A leucine on one of the target's helices was the most distinctive residue of this site, ringed by side chains from several parts of the starting 78-residue minibinder. The target was a YkgJ family cysteine cluster protein from Spirochaetales, possibly just one domain of it.

Target sequence: METEFYRNGLRFSCVRCSRCCRHEPGYVFLSMDDLKEIARFLGLDISETVDRYCRDVHINGFRRLSLKEKPNFDCIFWENGGCSIYRARPIQCRTYPFWEEYLGDEETWRSLELSCPGVNKGRLYTFEEIEELRRIRREHPPIVL

Starting binder: QRYELSERQREAVESLKRVLRRRFGLDDDELADVEEELHRRGPRPPRAVVAALRRRGRRRKLRAFARHFGVDLARVLR

Co-folded model of the target and the binder:
Amino acid sequence: METEFYRNGLRFSCVRCSRCCRHEPGYVFLSMDDLKEIARFLGLDISETVDRYCRDVHINGFRRLSLKEKPNFDCIFWENGGCSIYRARPIQCRTYPFWEEYLGDEETWRSLELSCPGVNKGRLYTFEEIEELRRIRREHPPIVL
Amino acid sequence: QRYELSERQREAVESLKRVLRRRFGLDDDELADVEEELHRRGPRPPRAVVAALRRRGRRRKLRAFARHFGVDLARVLR
């Protein structure tokens, strides 16, 4: 714990560069809480939200619910120069870049600077804040279908 | 024309290469291919790694990489 490379915190701020929302095939896996919050934000019931904005994805032996993509691989919610549901972003998007995959070692964390200009810039996230973001993601896993 | 990486991004490429070597066993030729793809297409690590490993037929490394980072191999280079 105290030996984690991020024990003194890490800096990050989203500069809304949109690289995580655009042009790369990817998944935005949804927890049940994410689906409920998106539905609430859009004023739709769960079924309508799934039908219009979600797709089933089979990956790594699991079927999961993900947001749809446009034909150019932009996220379905990338509209008019921004995320149209930014205030209701899924846990995956809201916890980025503080994911287990990137926090396992310092070199993996540093490599994120290649594609995300906000990594190692902006406000300091304390060790405790980072651990809370990891806990939130761990405790609200993607929907498995 | 080639994408020019900032100094900050060039340092990040070195970190990426160390991770790829340590975790996935990429050799010097594979790492050079990854770096070339980053210069050709911009700073998109999943695309660059998949392109480099697919070109060289490195199925096991490719699957290990995709599994670890949740990359959709069928769609990354469509």

Every structure and binding effect here was computed, not measured. Residues belong to the binder unless labelled as the target's.

R44S, placed in the starting design, shifted predicted binding favorably. This loop arginine had formed a salt bridge with target E24, and serine hydrogen-bonded to it instead. The shorter side chain may have let the binder settle differently, since P46 now reached target P25, R67 met target N60, and D72 paired with target R55. The mutant became the running best.

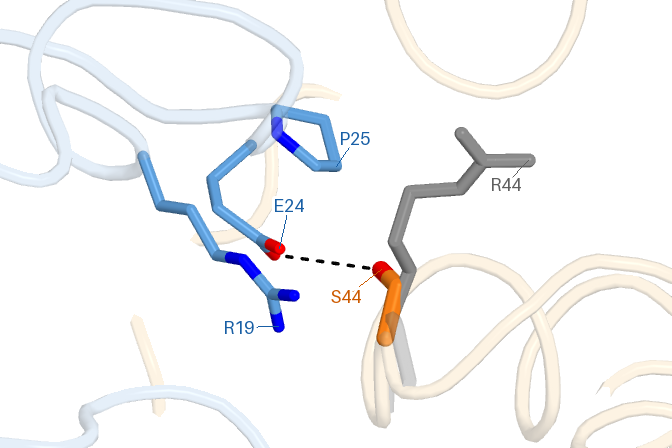
R44S near target R19, E24 and P25, with the old side chain gray, the new one orange and target residues blue. The close-ups each come from a single predicted structure, whose polar contacts are dashed; the description keeps to bonds found in a majority of the models.

Versus the running best, P46M+G70Q+V76A was predicted to be the stronger binder. In helix 3, M46 kept proline's contact with target P25 and added target E24. Loop residue Q70 lay against target F29 and hydrogen-bonded to target E101, where glycine had only grazed the surface. A76 in helix 5 rested on target P25, as valine had. The longer side chains plausibly helped, but none could be credited alone. All three mutations were carried forward.

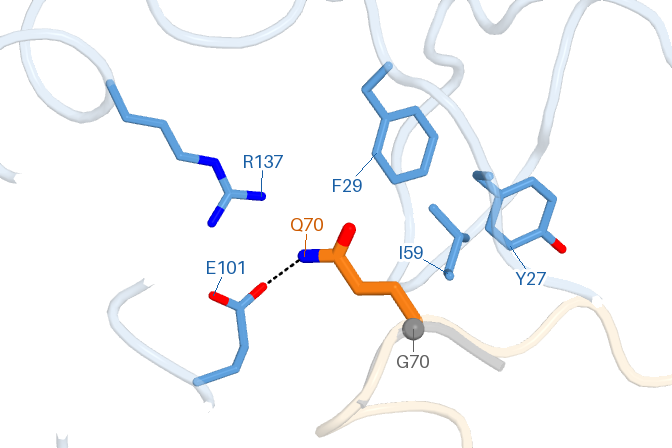
G70Q with target Y27, F29, I59, E101 and R137.

With P43I, predicted binding went down. The loop isoleucine still touched target L114 and gained a backbone hydrogen bond to target R19, but Q9 lost its bond to the target L114 backbone. Proline's rigidity may have helped position the surrounding structure, and P43 stayed.

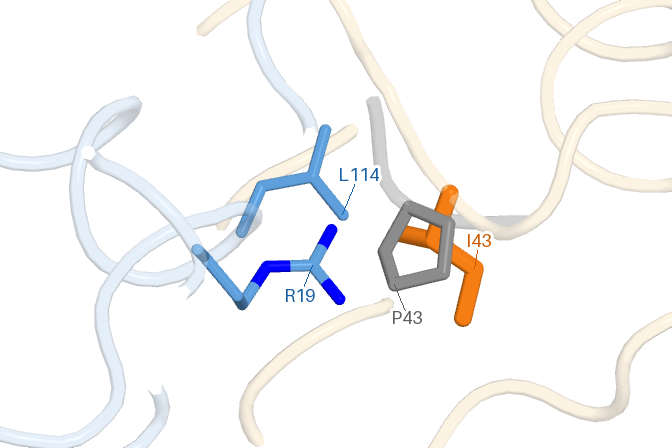
P43I with target R19 and L114.

Once R8Y was present, the binder's modelled hold loosened sharply. From helix 1, arginine had made a salt bridge with target E113 and hydrogen bonds to the backbone of target P117 and V119. Of these, tyrosine kept only the V119 bond, and A12 and S15 came away from target S111. Arginine's charge and multiple donors apparently outweighed its closeness to the positive target K121.

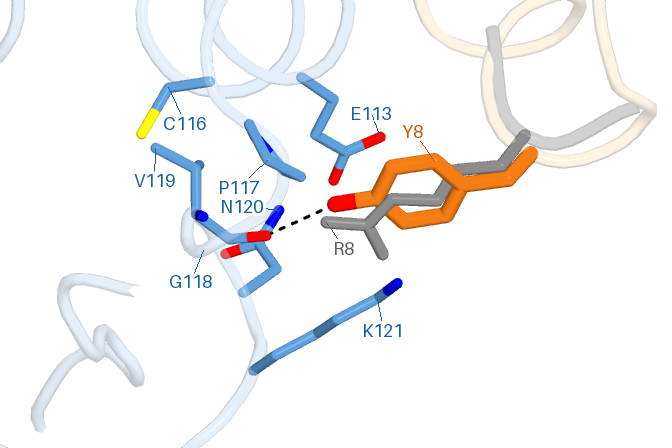
R8Y with target E113, P117, V119 and K121.

L16S+V19Y+M46H, placed in the running best, shifted predicted binding very unfavorably. In helix 1, S16 hardly reached target S111, which leucine had covered, and Y19 lay on target D105 and T108 instead of E107 and T108. H46 kept methionine's partners. The binder moved, breaking the links from S15 to target E107 and from R23 to target D105. That suggested a poorly seated helix 1, without singling out a mutation.

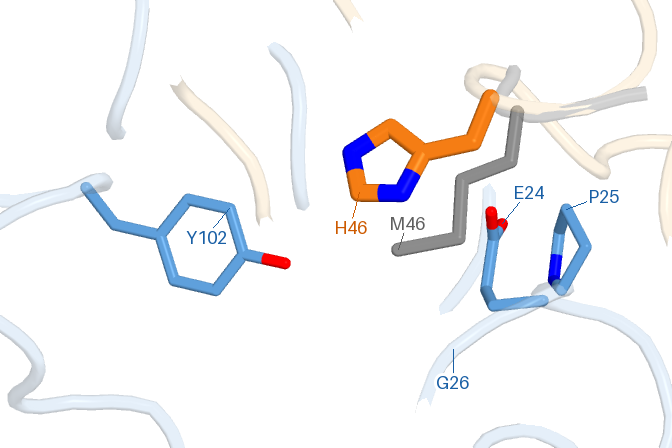
M46H with target E24, P25, G26 and Y102.

Against the running best, S15N+L16E+V19H was computed to be a far weaker binder. The original helix 1 residues had covered target E107, T108, R110 and S111, with S15 hydrogen-bonding to target E107. The mutant could not be placed reliably, so its contacts were unknown. Losing nonpolar side chains and bringing a glutamate toward an acidic surface were both plausible causes.

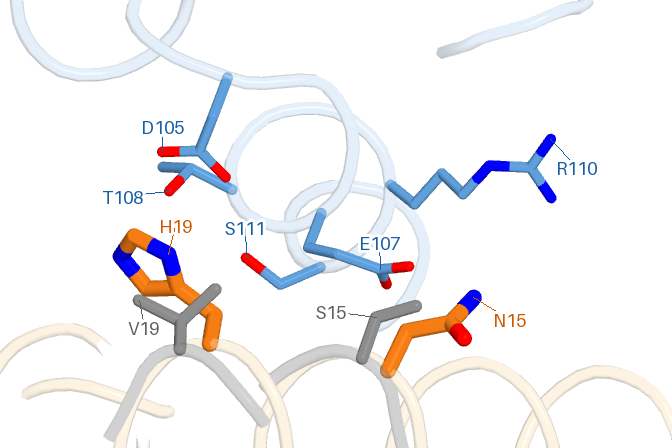
S15N and V19H laid onto the earlier design's pose, with target D105, E107, T108, R110 and S111.

As for R67S, predicted binding stayed put. The helix 4 arginine had hydrogen-bonded to target N60, which serine only brushed. R75 also lost its salt bridge to target E69, while M46 picked up target G26 and F69 picked up target E101. The lost contacts seemed dispensable or compensated, and the mutation was not kept.

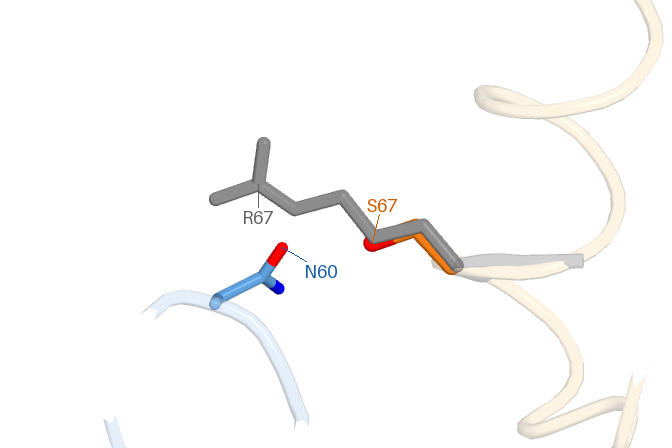
R67S beside target N60.

With V19R present, the predicted grip loosened greatly. Valine had sat against target E107 and T108, whereas the mutant had no trustworthy bound arrangement. Arginine might look attractive near acidic residues, but this spot on helix 1 probably needed something compact and nonpolar.

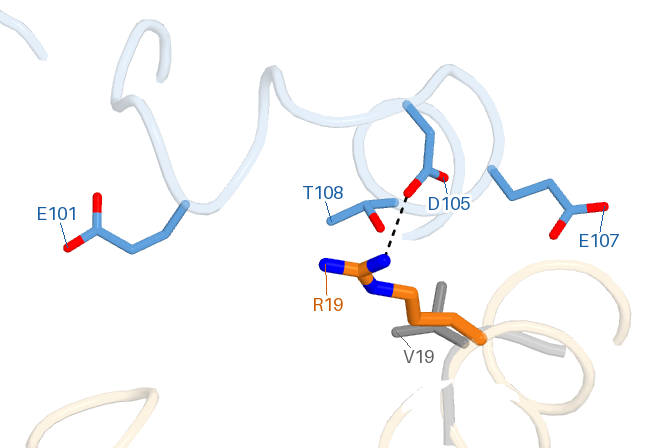
V19R with target E101, D105, E107 and T108.

Putting L38W into the running best caused a large unfavorable shift in predicted binding. Both side chains reached target L114 from helix 2, and the only loss was the R8 bond to the target P117 backbone. Crowding by the indole ring was conceivable, but the contacts did not explain so large a drop.

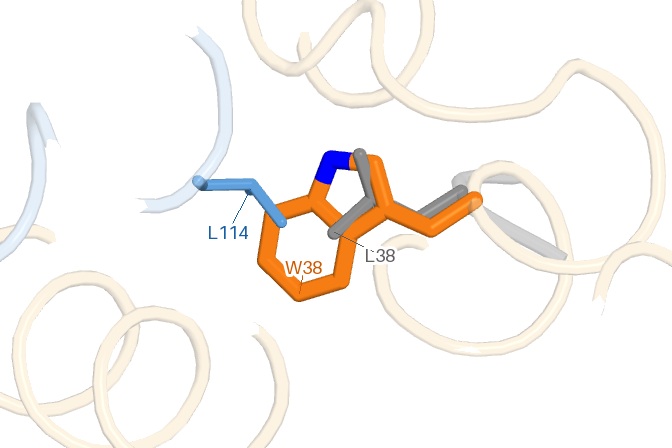
L38W beside target L114.

Versus the running best, Q9E was predicted to bind about equally well. Glutamate still leaned on target L114 from helix 1 but lost the hydrogen bond to its backbone, as expected without an amide donor. That bond seemed replaceable, perhaps offset by new contacts from R47 to target E24 and V71 to target P25. Q9 was retained.

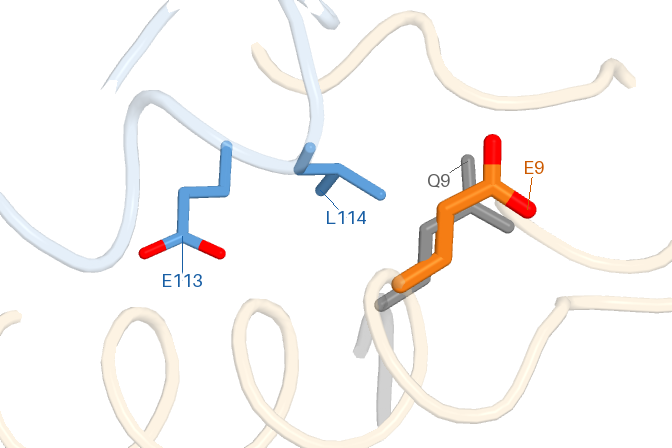
Q9E with target E113 and L114.

For R8A+S15H+V19Q, computed binding went down. Alanine gave up all of arginine's contacts around target E113, P117 and V119. H15 preserved serine's interactions, while Q19 hydrogen-bonded to target T108 but left target E107. The result fit the earlier sensitivity of positions 8 and 19, though the contacts did not show why it was milder than R8Y alone.

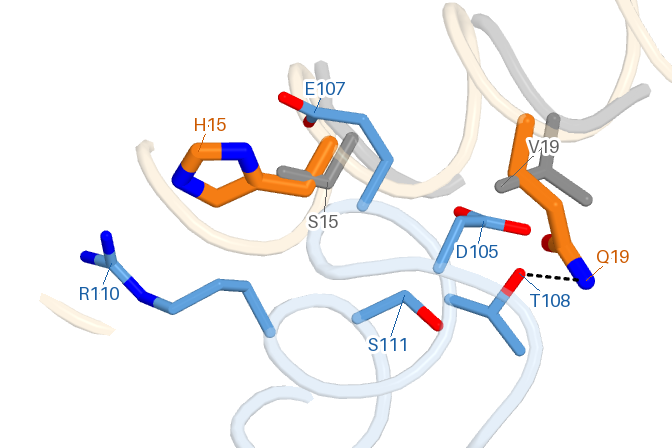
S15H and V19Q with target D105, E107, T108, R110 and S111.

When A12T was present, the expected hold slackened severely. Alanine had nestled among target S111, E113 and L114, and threonine lost the E113 contact. One helical turn away, R8 lost its bonds to the backbone of target P117 and V119. There was probably no room for a branched side chain where the helices met so closely.

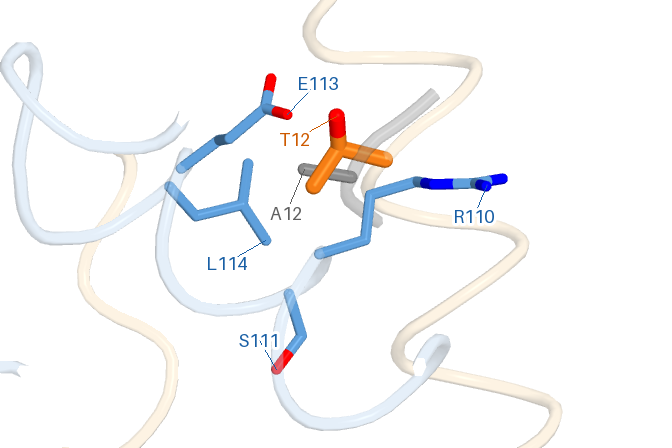
A12T with target R110, S111, E113 and L114.

F69M, introduced into the running best, shifted modelled binding strongly for the worse. The helix 4 ring had rested on target Y102 and T108, but methionine found no lasting partner, and neighboring Q70 lost target F29 and E101. A flexible hydrophobic chain was apparently no substitute for a flat, rigid ring.

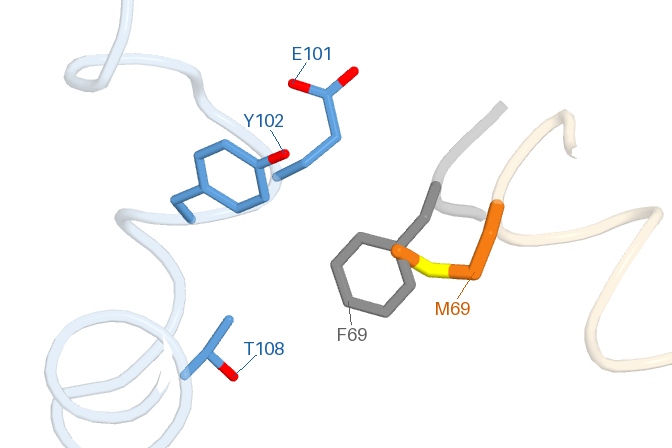
F69M with target E101, Y102 and T108.

Compared with the running best, P45S was expected to be about as good a binder. Proline in helix 3 had pressed on target L114, which serine only skimmed, and R23 lost its salt bridge to target D105. Neither contact seemed essential. The running best was unchanged.

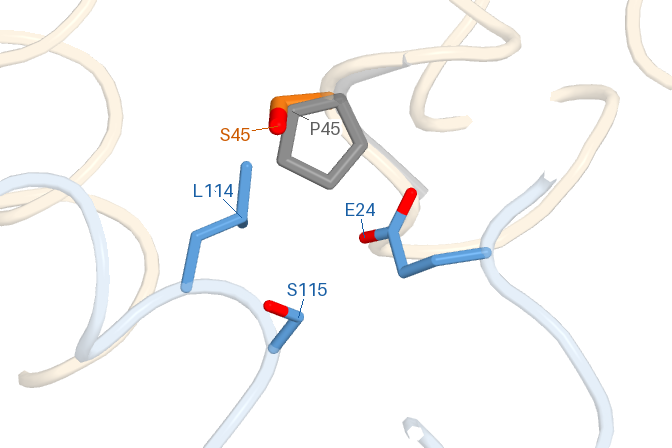
P45S with target E24, L114 and S115.

In the case of P45Y, predicted binding stayed roughly level. Tyrosine traded proline's packing for glancing contacts with target E24, Y102, L112, L114 and S115. Position 45 thus appeared to tolerate both small and large side chains without profiting, and proline stayed.

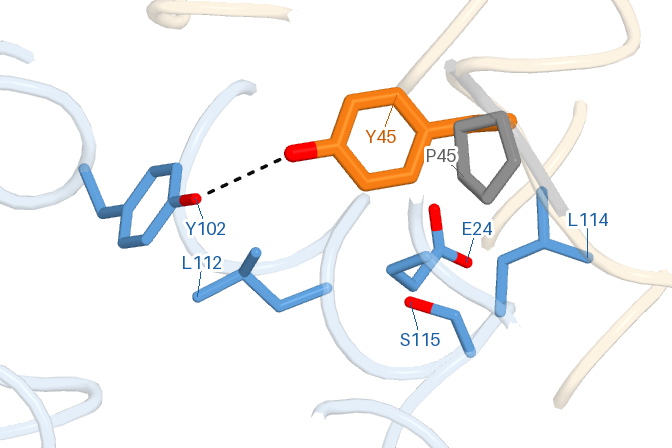
P45Y with target E24, Y102, L112, L114 and S115.

With R47E in place, the modelled grip held. The helix 3 arginine had hydrogen-bonded to the target H23 backbone and lain against target P25, and glutamate kept only the latter contact. Tolerance of a charge reversal suggested that the positive charge mattered little. The mutation was not adopted.

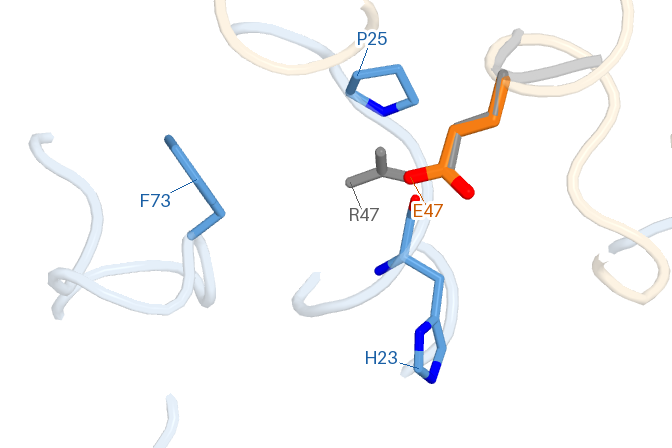
R47E with target H23, P25 and F73.

V13A+S44N+Q70G, placed in the running best, shifted predicted binding unfavorably. A13 in helix 1 nearly lost touch with target L114, N44 lacked serine's hydrogen bond to target E24, and G70 gave up target F29 and E101. M46 and R47 also left target P25. With the interface thinned in several places, no single mutation could be blamed.

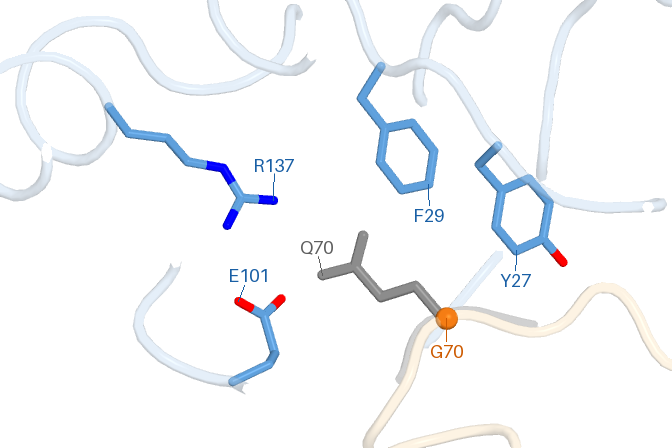
Q70G with target Y27, F29, E101 and R137.

Versus the running best, R47L was predicted to bind more strongly. Leucine lost the bond to target H23 but stayed on target P25, reached target F73 and hydrogen-bonded through its backbone to target E24. R75 gained a bond to the target K70 backbone, although S44 and Q70 lost their hydrogen bonds. Since glutamate had made little difference, the gain likely came from nonpolar packing against the proline and phenylalanine rings. The mutation was kept.

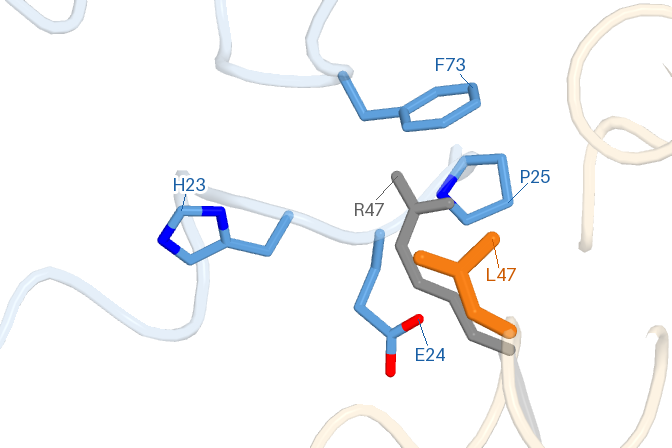
R47L with target H23, E24, P25 and F73.

The best design overall was R44S+P46M+R47L+G70Q+V76A, with a confidently modelled interface and far better predicted binding than the start.

Final binder: QRYELSERQREAVESLKRVLRRRFGLDDDELADVEEELHRRGPSPMLAVVAALRRRGRRRKLRAFARHFQVDLARALR

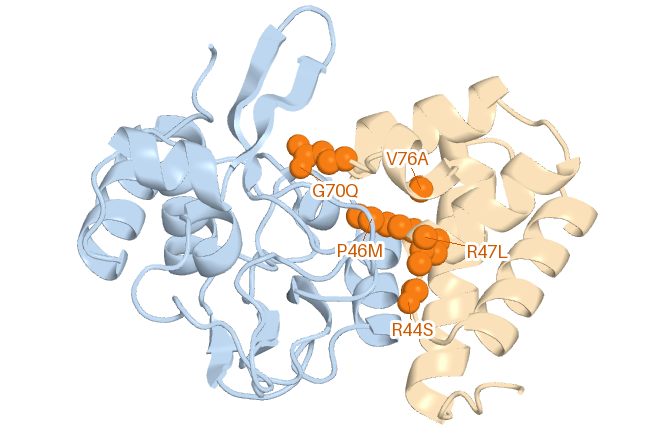
The final complex, with the target pale blue, the binder pale orange and side chains that differ from the start as orange spheres.

For this target, the predictions favored a closely seated helix 1: arginine at 8 for target E113 and the nearby loop backbone, a tiny alanine at 12, and a compact valine at 19 against target E107 and T108. They also favored leucine at 38 on target L114 and an aromatic ring at 69 on target Y102 and T108. V13, S15 and L16 lined the interface but were changed only in combination, while R18, R22 and R23, which paired with target E107 or D105, were never varied.

The predicted gains came with a small serine at 44, a nonpolar leucine at 47 facing target P25 and F73, and M46, Q70 and A76 as a group. Positions 9, 45 and 67 tolerated the replacements tried. The predictions argued against added bulk at 12, 19 or 38, and against giving up the arginine at 8, the proline at 43 or the ring at 69.